# Mutating an antibody Fv against a Nocardia uniformis Clp R domain-containing protein

Target sequence: MTTVPPAANDATSEPRRDVCSPELLRLLDDALAVADSGGAEQVGIEHIVLAMLLHTRNIPIPALLDIGLDPTIAFARLAEFARREMETRCLTT

Starting Fv: VH: EVQLVESGGGLVQPGGSLRLSCAASGFTLSRYEMSWVRQAPGKGLEWVANIYRYFDITYYLDSLKGRFTISRDNAKNSLYLQMNSLRAEDTAVYYCARDPPYLFDEDNPWGQGTLVTVSS VL: DIQMTQSPSSLSASVGDRVTITCRASQGYNTDLAWYQQKPGKAPKLLLYATSIRQSGVPSRFSGSGSGTDFTLTISSLQPEDFATYYCQQDDYESETFGQGTKVEIK

Predicted structure:
Amino acid sequence: MTTVPPAANDATSEPRRDVCSPELLRLLDDALAVADSGGAEQVGIEHIVLAMLLHTRNIPIPALLDIGLDPTIAFARLAEFARREMETRCLTT
Amino acid sequence: EVQLVESGGGLVQPGGSLRLSCAASGFTLSRYEMSWVRQAPGKGLEWVANIYRYFDITYYLDSLKGRFTISRDNAKNSLYLQMNSLRAEDTAVYYCARDPPYLFDEDNPWGQGTLVTVSS
Amino acid sequence: DIQMTQSPSSLSASVGDRVTITCRASQGYNTDLAWYQQKPGKAPKLLLYATSIRQSGVPSRFSGSGSGTDFTLTISSLQPEDFATYYCQQDDYESETFGQGTKVEIK
């Protein structure tokens, strides 16, 4: 049996799990997938925004509802728009 | 042409171990969230574990934590499930599957399943 | 850990009927919910993802809706090939959860 901890989150190249919430780690993973699908050389803020719009699990909906905002309809429409935009960019590149 | 093929199932005694393998072809496994899902005979689907695309972060059904380990080998384009301390209630068909599509109208491949039987 | 409860556990219906299956999450406002169809001896087949988006090749008689904790799969006019077991699946940040399934049988 190896004594090495799981290598999945080696600190040399990945966000540290001990200072990032599970929600943030999922968001970053989703953002990397968006960037890769669109052929981007770098992950940018736009990929984080798209990851939030495409997966409502990445949006703090309970906190928004606490202040009287119910974004679910708007998010559904924006998520569909974002998905179509990624398909179009993939086809043109 | 996108395929997942599980192997490694079989008969094992309680307390024993098995390692399941899932070979992917037609796509790059590391670009997708991957899961193991099991189905006991005559029962519903039960998610077992998943692994993230880029950070190799893993999550497990709470009751299986510490006994089962999901991993992958990107060079071999393969997913694994190490199952230890097996119990009769672990008897099921085990599927590997790509998680639902995210951005594009892509396939959602599942393997054919491999049967694990834990019995004395 | 989110629990997913499907209703009904089984139903009998005739070809042409409108069928509605519901799925309730124990918590959360996750719209990233999937629906699967499974026939005996086969792996599940994805029907819908992101609550309402049909997978390619899925007939338009399948539709999904819902928000918050309550989600619905509707088959607008049941066909002979639709007799199967249906599962919902929700993804959250640390786990994925299937509903217990709904068996749709011929009346």

The starting site is mostly helical. The target offers charged residues (R26, D29, D30, D36), nonpolar ones (L25, L32, V34, L54, M86) and a loop carrying H55, T56 and R57. Binder residues are marked heavy or light, and numbering is sequential along each chain. Every structure and outcome here is a model's prediction, untested by experiment. Each round mutates the parent, the best design so far.

## Round 1

What is your best estimate of how heavy Y59->F + light D91->Y affects binding?

Prediction: It weakens binding, so the parent stays. Heavy Y59 in CDR-H2 only grazes target P22, while light D91 in CDR-L3 forms a salt bridge with target R57. Tyrosine cannot supply that charge, a plausible cost, though the variant has no reliable pose to check.

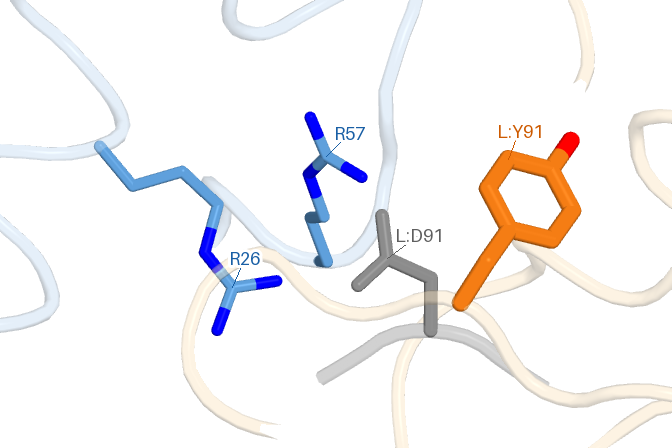
Light D91->Y overlaid on the parent's pose near target R26 and R57, with the old side chain gray, the new one orange and target residues blue. Each close-up shows one of several predicted models, with close polar atoms joined by dashes; a bond that most other predictions lack is treated as absent in the text.

## Round 2

Does light T31->S + light Y49->H weaken or strengthen binding?

Prediction: Neither; it is about steady, and the parent stays. In CDR-L1, light S31 keeps threonine's backbone hydrogen bond to target T56 but loses its other bonding and packing there, which seem dispensable in this pose. Light 49, in the framework, makes no lasting contact as either residue.

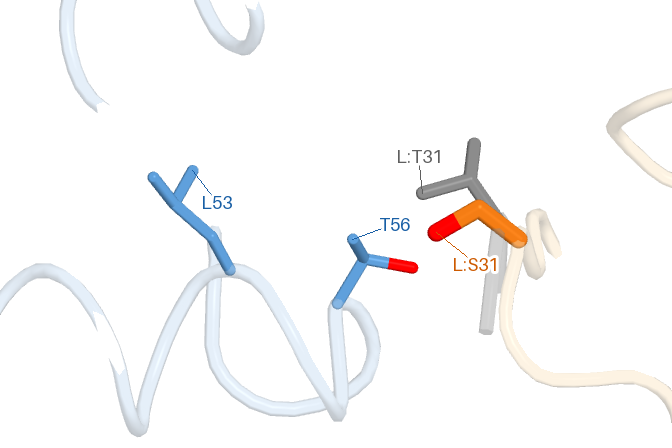
Light T31->S with target L53 and T56.

## Round 3

How does heavy R31->Y + heavy L103->Y change affinity?

Prediction: It probably lowers it, and both mutations are dropped. Heavy R31 in CDR-H1 pairs with target D36, and heavy L103 in CDR-H3 rests against target V34 and L54. The variant's placement is uncertain, but losing a salt bridge or crowding a nonpolar patch could each be responsible.

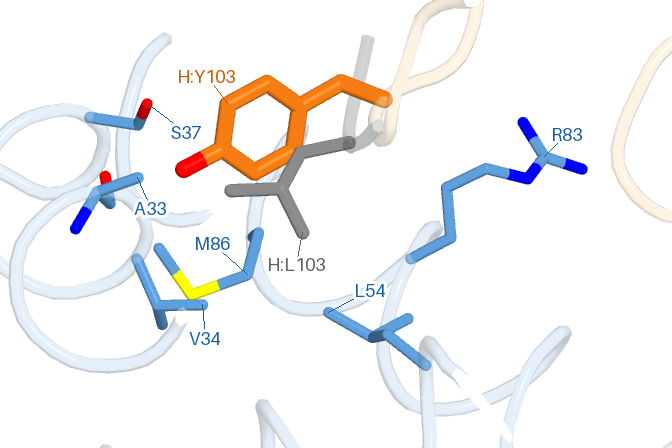
Heavy L103->Y overlaid on the parent's pose near target V34 and L54.

## Round 4

Would one anticipate heavy Y54->H + light D32->T to bind less well than the parent?

Prediction: No; much better binding is anticipated, and this becomes the parent. In CDR-H2, heavy H54 keeps tyrosine's backbone hydrogen bond to target D29 and its contact with L32, gives up A33 and D36, and now leans on D29. Light T32 trades aspartate's hydrogen bond to target H55 for packing against L54 and H55.

The pose shifts, bringing heavy L103 to target A79 and heavy F104 to target G38, while light T31 loses its backbone bond to target T56. The gain may come from this reseating, and neither mutation can be credited alone.

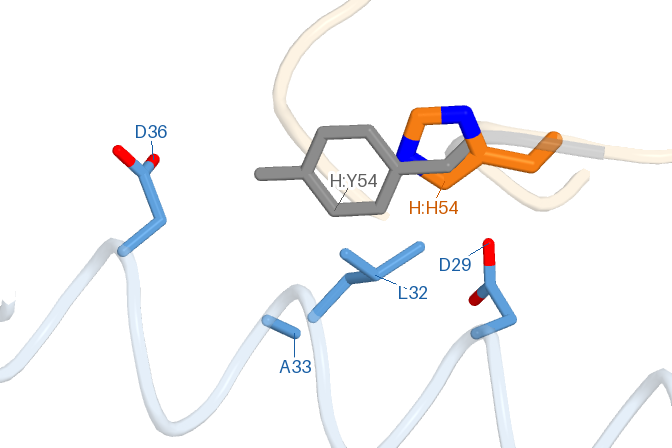
Heavy Y54->H with target D29, L32, A33 and D36.

## Round 5

I can only afford variants expected to improve binding. Does heavy F55->L + light Y93->F qualify?

Prediction: It doesn't; binding goes down, so the parent stays. Heavy L55 in CDR-H2 still touches target L25 and D29 but no longer reaches R17 or L28. Light F93 in CDR-L3 lacks tyrosine's hydroxyl, and loses the hydrogen bonds to the backbone of target P22 and E23, along with contact with R57. Either loss could matter.

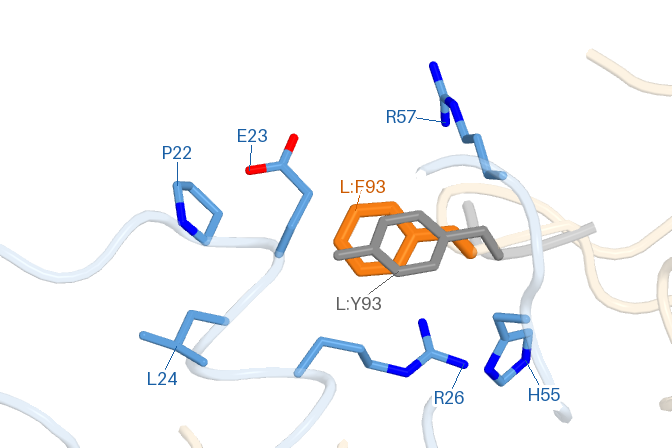
Light Y93->F with target P22, E23, R26 and R57.

## Round 6

By your best estimate, does light Y29->R + light E94->R strengthen, weaken or preserve binding?

Prediction: It weakens it greatly, and the parent stays. Light Y29 in CDR-L1 lies across target I61, L65, D70 and P71, and light E94 in CDR-L3 forms a salt bridge with target R57. No dependable pose emerges, but the arginines would put charge on a largely nonpolar patch and set like against like at R57.

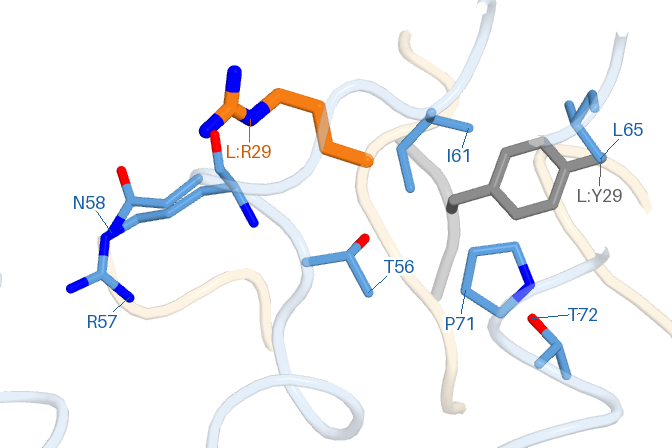
Light Y29->R with target T56, I61, L65 and P71.

## Round 7

Does heavy H54->F + light T31->G weaken or strengthen binding?

Prediction: It weakens it, so neither is kept. Heavy F54 retains the backbone bond to target D29 and touches L32, A33 and D36, much as tyrosine did. Light T31 now hydrogen-bonds to the backbone of target L53 and L54 and sits against T72 and F75; glycine loses all this and only brushes R57. The pose moves too, blurring the cause.

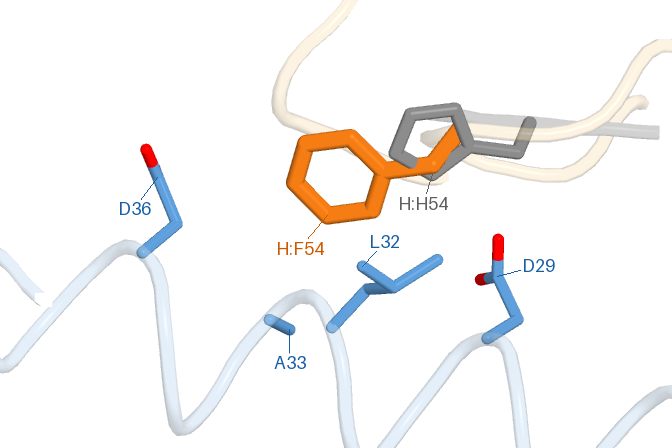
Heavy H54->F with target D29, L32, A33 and D36.

## Round 8

What does heavy L103->I + heavy F104->L do to affinity?

Prediction: It probably lowers it sharply, and the parent stays. Heavy L103 nestles among target V34, L50, F75 and A79, while heavy F104 covers target V34, S37, G38, A82, R83 and M86. The variant cannot be placed with confidence. Both replacements are nonpolar, which suggests that shape matters here as well as hydrophobicity.

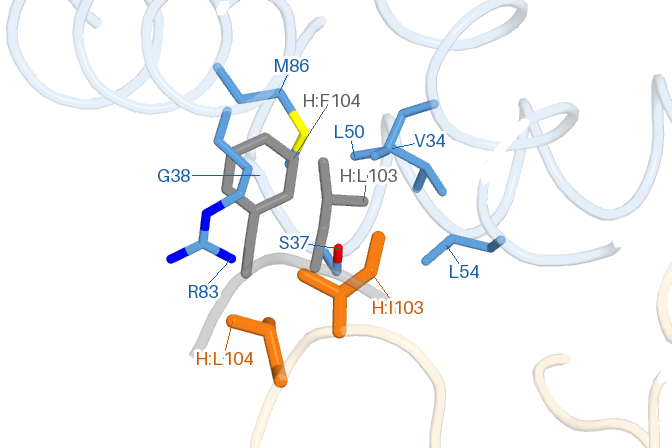
Heavy L103->I + heavy F104->L with target V34, S37, L50 and M86.

## Round 9

Would one expect heavy Y52->F + light Y29->R to bind less well than the parent?

Prediction: Yes, far weaker binding is expected, and both are dropped. Heavy Y52 in CDR-H2 hydrogen-bonds to target R26 and touches D29, and phenylalanine cannot offer its hydroxyl. The pose is again unresolved. Light R29 is shared with round 6, which casts suspicion on it without isolating it.

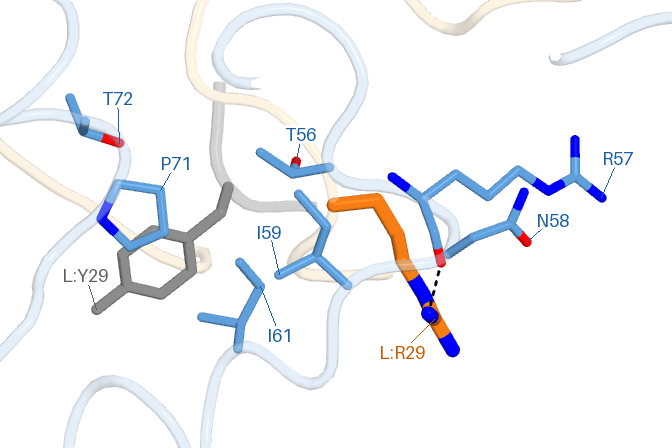
Light Y29->R with target T56, I61, P71 and T72.

## Round 10

My budget covers only predicted improvements. Does heavy Y52->P + heavy F104->Y qualify?

Prediction: It qualifies; binding goes up, making this the parent. Heavy P52 touches target R26 without the old hydrogen bond, so that bond appears expendable. Heavy Y104 keeps phenylalanine's contacts except target V34. Meanwhile heavy E33 gains a salt bridge to target R26, and heavy Y59 packs against the same arginine. The smaller proline may make room for this, though either mutation could drive the gain.

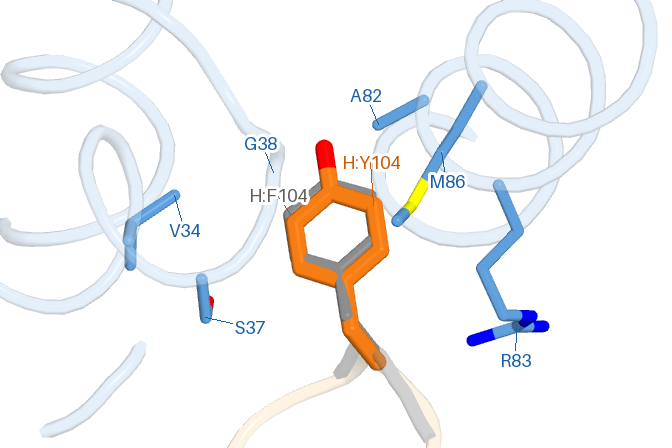
Heavy F104->Y with target S37, G38, A82, R83 and M86.

## Round 11

Could you estimate whether heavy E106->Q + light T31->D strengthens, weakens or preserves binding?

Prediction: It weakens it greatly, so the parent stays. Heavy E106 in CDR-H3 hardly reaches target S37. Light T31 bonds to the backbone of target L53 and L54, where aspartate could not donate a hydrogen bond and would bring charge beside F75. That is an inference, as the variant has no trustworthy pose.

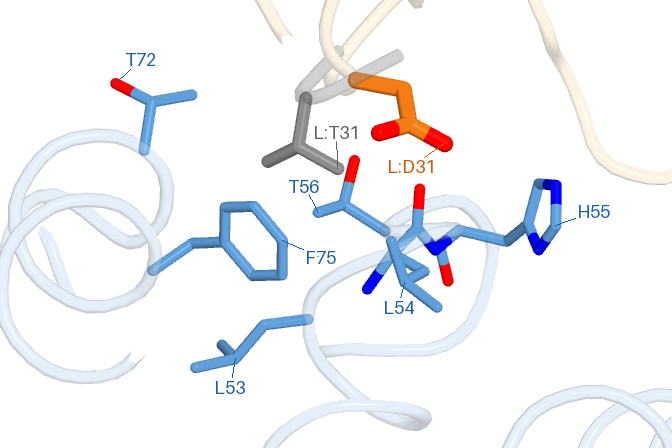
Light T31->D overlaid on the parent's pose near target L53, L54, T72 and F75.

## Round 12

Is binding weakened or strengthened by heavy L103->F + light I53->D?

Prediction: Weakened, by a wide margin, and neither is kept. Heavy L103 fits against target V34, L50 and A79, with a backbone bond to R83. Light I53 in CDR-L2 also touches target R83. Aspartate might seem a natural partner for that arginine, but the model finds no convincing pose. The phenylalanine may be too bulky, or the isoleucine's packing may be missed.

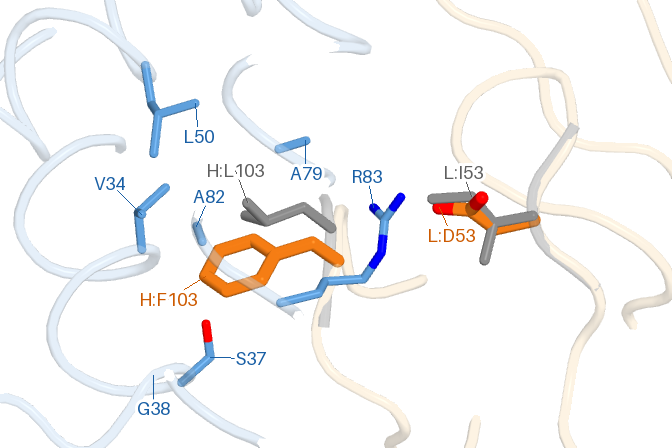
Heavy L103->F + light I53->D overlaid on the parent's pose near target V34, L50, A79 and R83.

## Round 13

How does light T31->D + light E94->Q change affinity?

Prediction: It probably lowers it a great deal, and the parent stays. Glutamine would relieve light E94's repulsion from target E23 but forfeit its salt bridge with R57. As in round 11, a variant carrying light D31 has no settled pose, so the aspartate is a suspect here too.

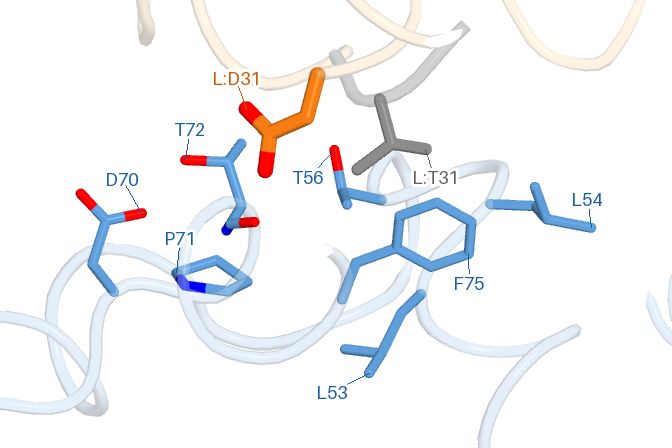
Light T31->D overlaid on the parent's pose near target L53, L54, T72 and F75.

## Round 14

Should heavy Y59->W + light T31->F be expected to bind less well than the parent?

Prediction: Yes, much less well, so both are dropped. Heavy W59 contacts target P22 in place of R26. Light F31 packs against target L53, T72 and F75 but loses the hydrogen bonds to the target's backbone. Heavy R53 also loses its salt bridge with target D29. The larger rings apparently do not repay what they displace.

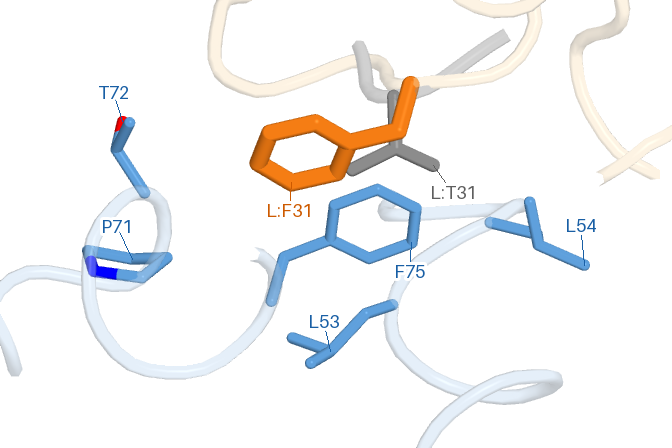
Light T31->F with target L53, L54, T72 and F75.

## Round 15

I only have budget for variants predicted to bind better. Does light D92->T + light Y93->L qualify?

Prediction: It doesn't; binding is about flat, and the parent stays. Light D92 only skims target H55 and R57, whereas T92 makes a backbone hydrogen bond to H55. Light L93 loses tyrosine's hydrogen bond to target E23 but keeps its packing and its backbone bond to R26. The changes may offset each other, and a ring seems optional at light 93.

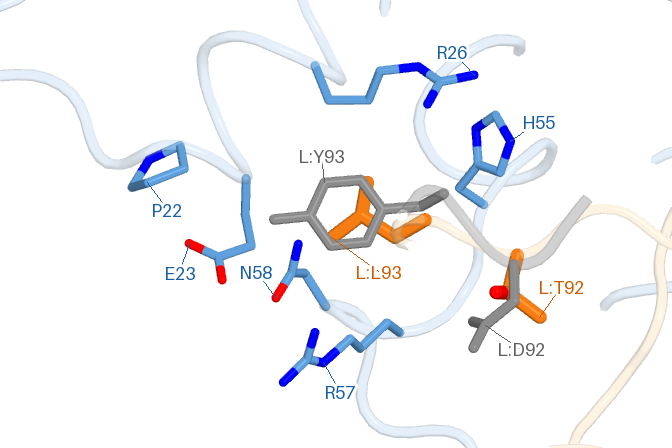
Light D92->T + light Y93->L with target E23, R26, H55 and R57.

## Round 16

What is your best estimate of the effect of heavy Y104->N + light T31->A on binding?

Prediction: It weakens it greatly, so the parent stays. Heavy N104 just grazes target S37, abandoning tyrosine's contacts with G38, A82, R83 and M86. Light A31 touches target L54 but loses threonine's hydrogen bonds and its packing on T72 and F75. Both side chains are probably too small to do the old work.

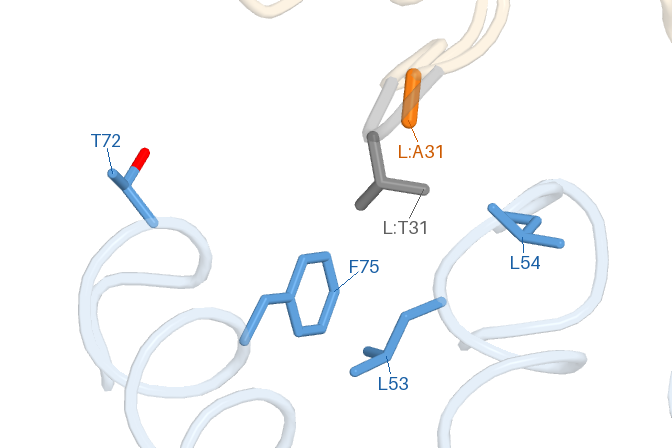
Light T31->A with target L53, L54, T72 and F75.

## Round 17

Does heavy I57->L + light Y93->H weaken or strengthen binding?

Prediction: It strengthens it, and both are kept. Heavy L57 in CDR-H2 adds target R26 to isoleucine's contact with L25. Light H93 leaves target E23 and R57, keeps the backbone bond to R26, and gains hydrogen bonds to R26 and D30 and packing against L54. Histidine can both donate and accept hydrogen bonds, which may suit this mixed-charge spot, although its share of the gain is not isolated.

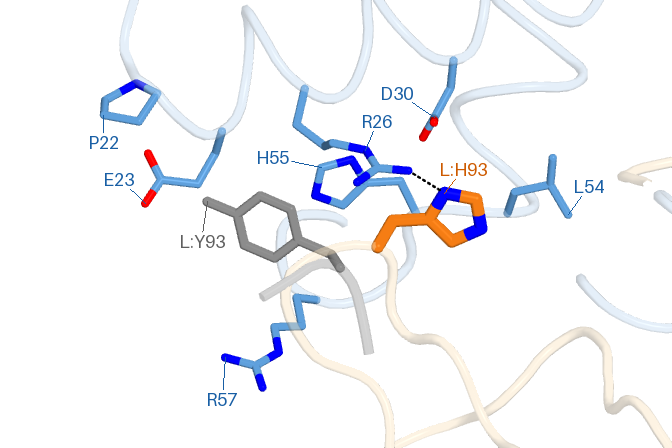
Light Y93->H with target E23, R26, D30, L54 and H55.

## The resulting design

The best design is that of round 17: VH: EVQLVESGGGLVQPGGSLRLSCAASGFTLSRYEMSWVRQAPGKGLEWVANIPRHFDLTYYLDSLKGRFTISRDNAKNSLYLQMNSLRAEDTAVYYCARDPPYLYDEDNPWGQGTLVTVSS VL: DIQMTQSPSSLSASVGDRVTITCRASQGYNTTLAWYQQKPGKAPKLLLYATSIRQSGVPSRFSGSGSGTDFTLTISSLQPEDFATYYCQQDDHESETFGQGTKVEIK

It carries heavy Y52->P + Y54->H + I57->L + F104->Y and light D32->T + Y93->H. Its modelled interface is confident, and it is predicted to bind far better than the starting Fv.

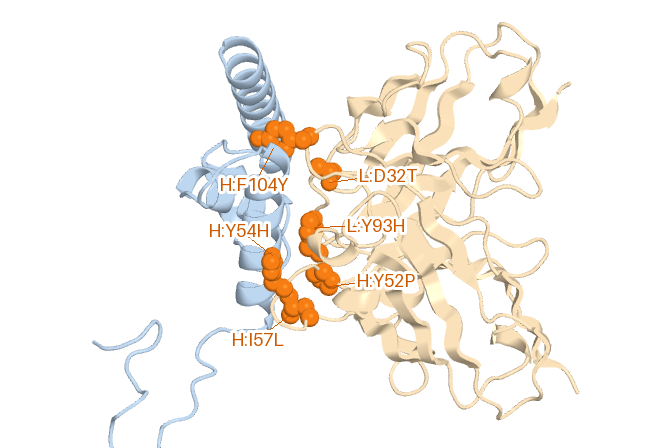
The whole final complex, with the target pale blue, the binder pale orange and side chains that differ from the start as orange spheres.

## What does this target want from a binder?

Mutations come in pairs throughout, so preferences at single positions are inferences. The predictions favor leucine at heavy 103 against target V34, L50 and A79, and an aromatic ring at heavy 104 over target S37, G38, A82, R83 and M86. In the light chain they favor Y29 across target I61, L65 and P71, and a small hydroxyl-bearing residue at 31, best supported as threonine, bonding to the backbone of target L53. Light T32 sits alongside, against target F75.

Around target R26, they favor compact heavy P52 and nonpolar heavy L57, with heavy E33 supplying the opposite charge and light H93 bonding to both R26 and D30. Heavy H54 and F55 cover target D29 and L32. They also favor keeping heavy R31 opposite target D36 and acidic CDR-L3 residues near target R57.

The models argue against changing the leucine's shape or size at heavy 103, removing the ring at heavy 104, putting arginine at light 29, or making light 31 charged, bulky or too small to carry a hydroxyl.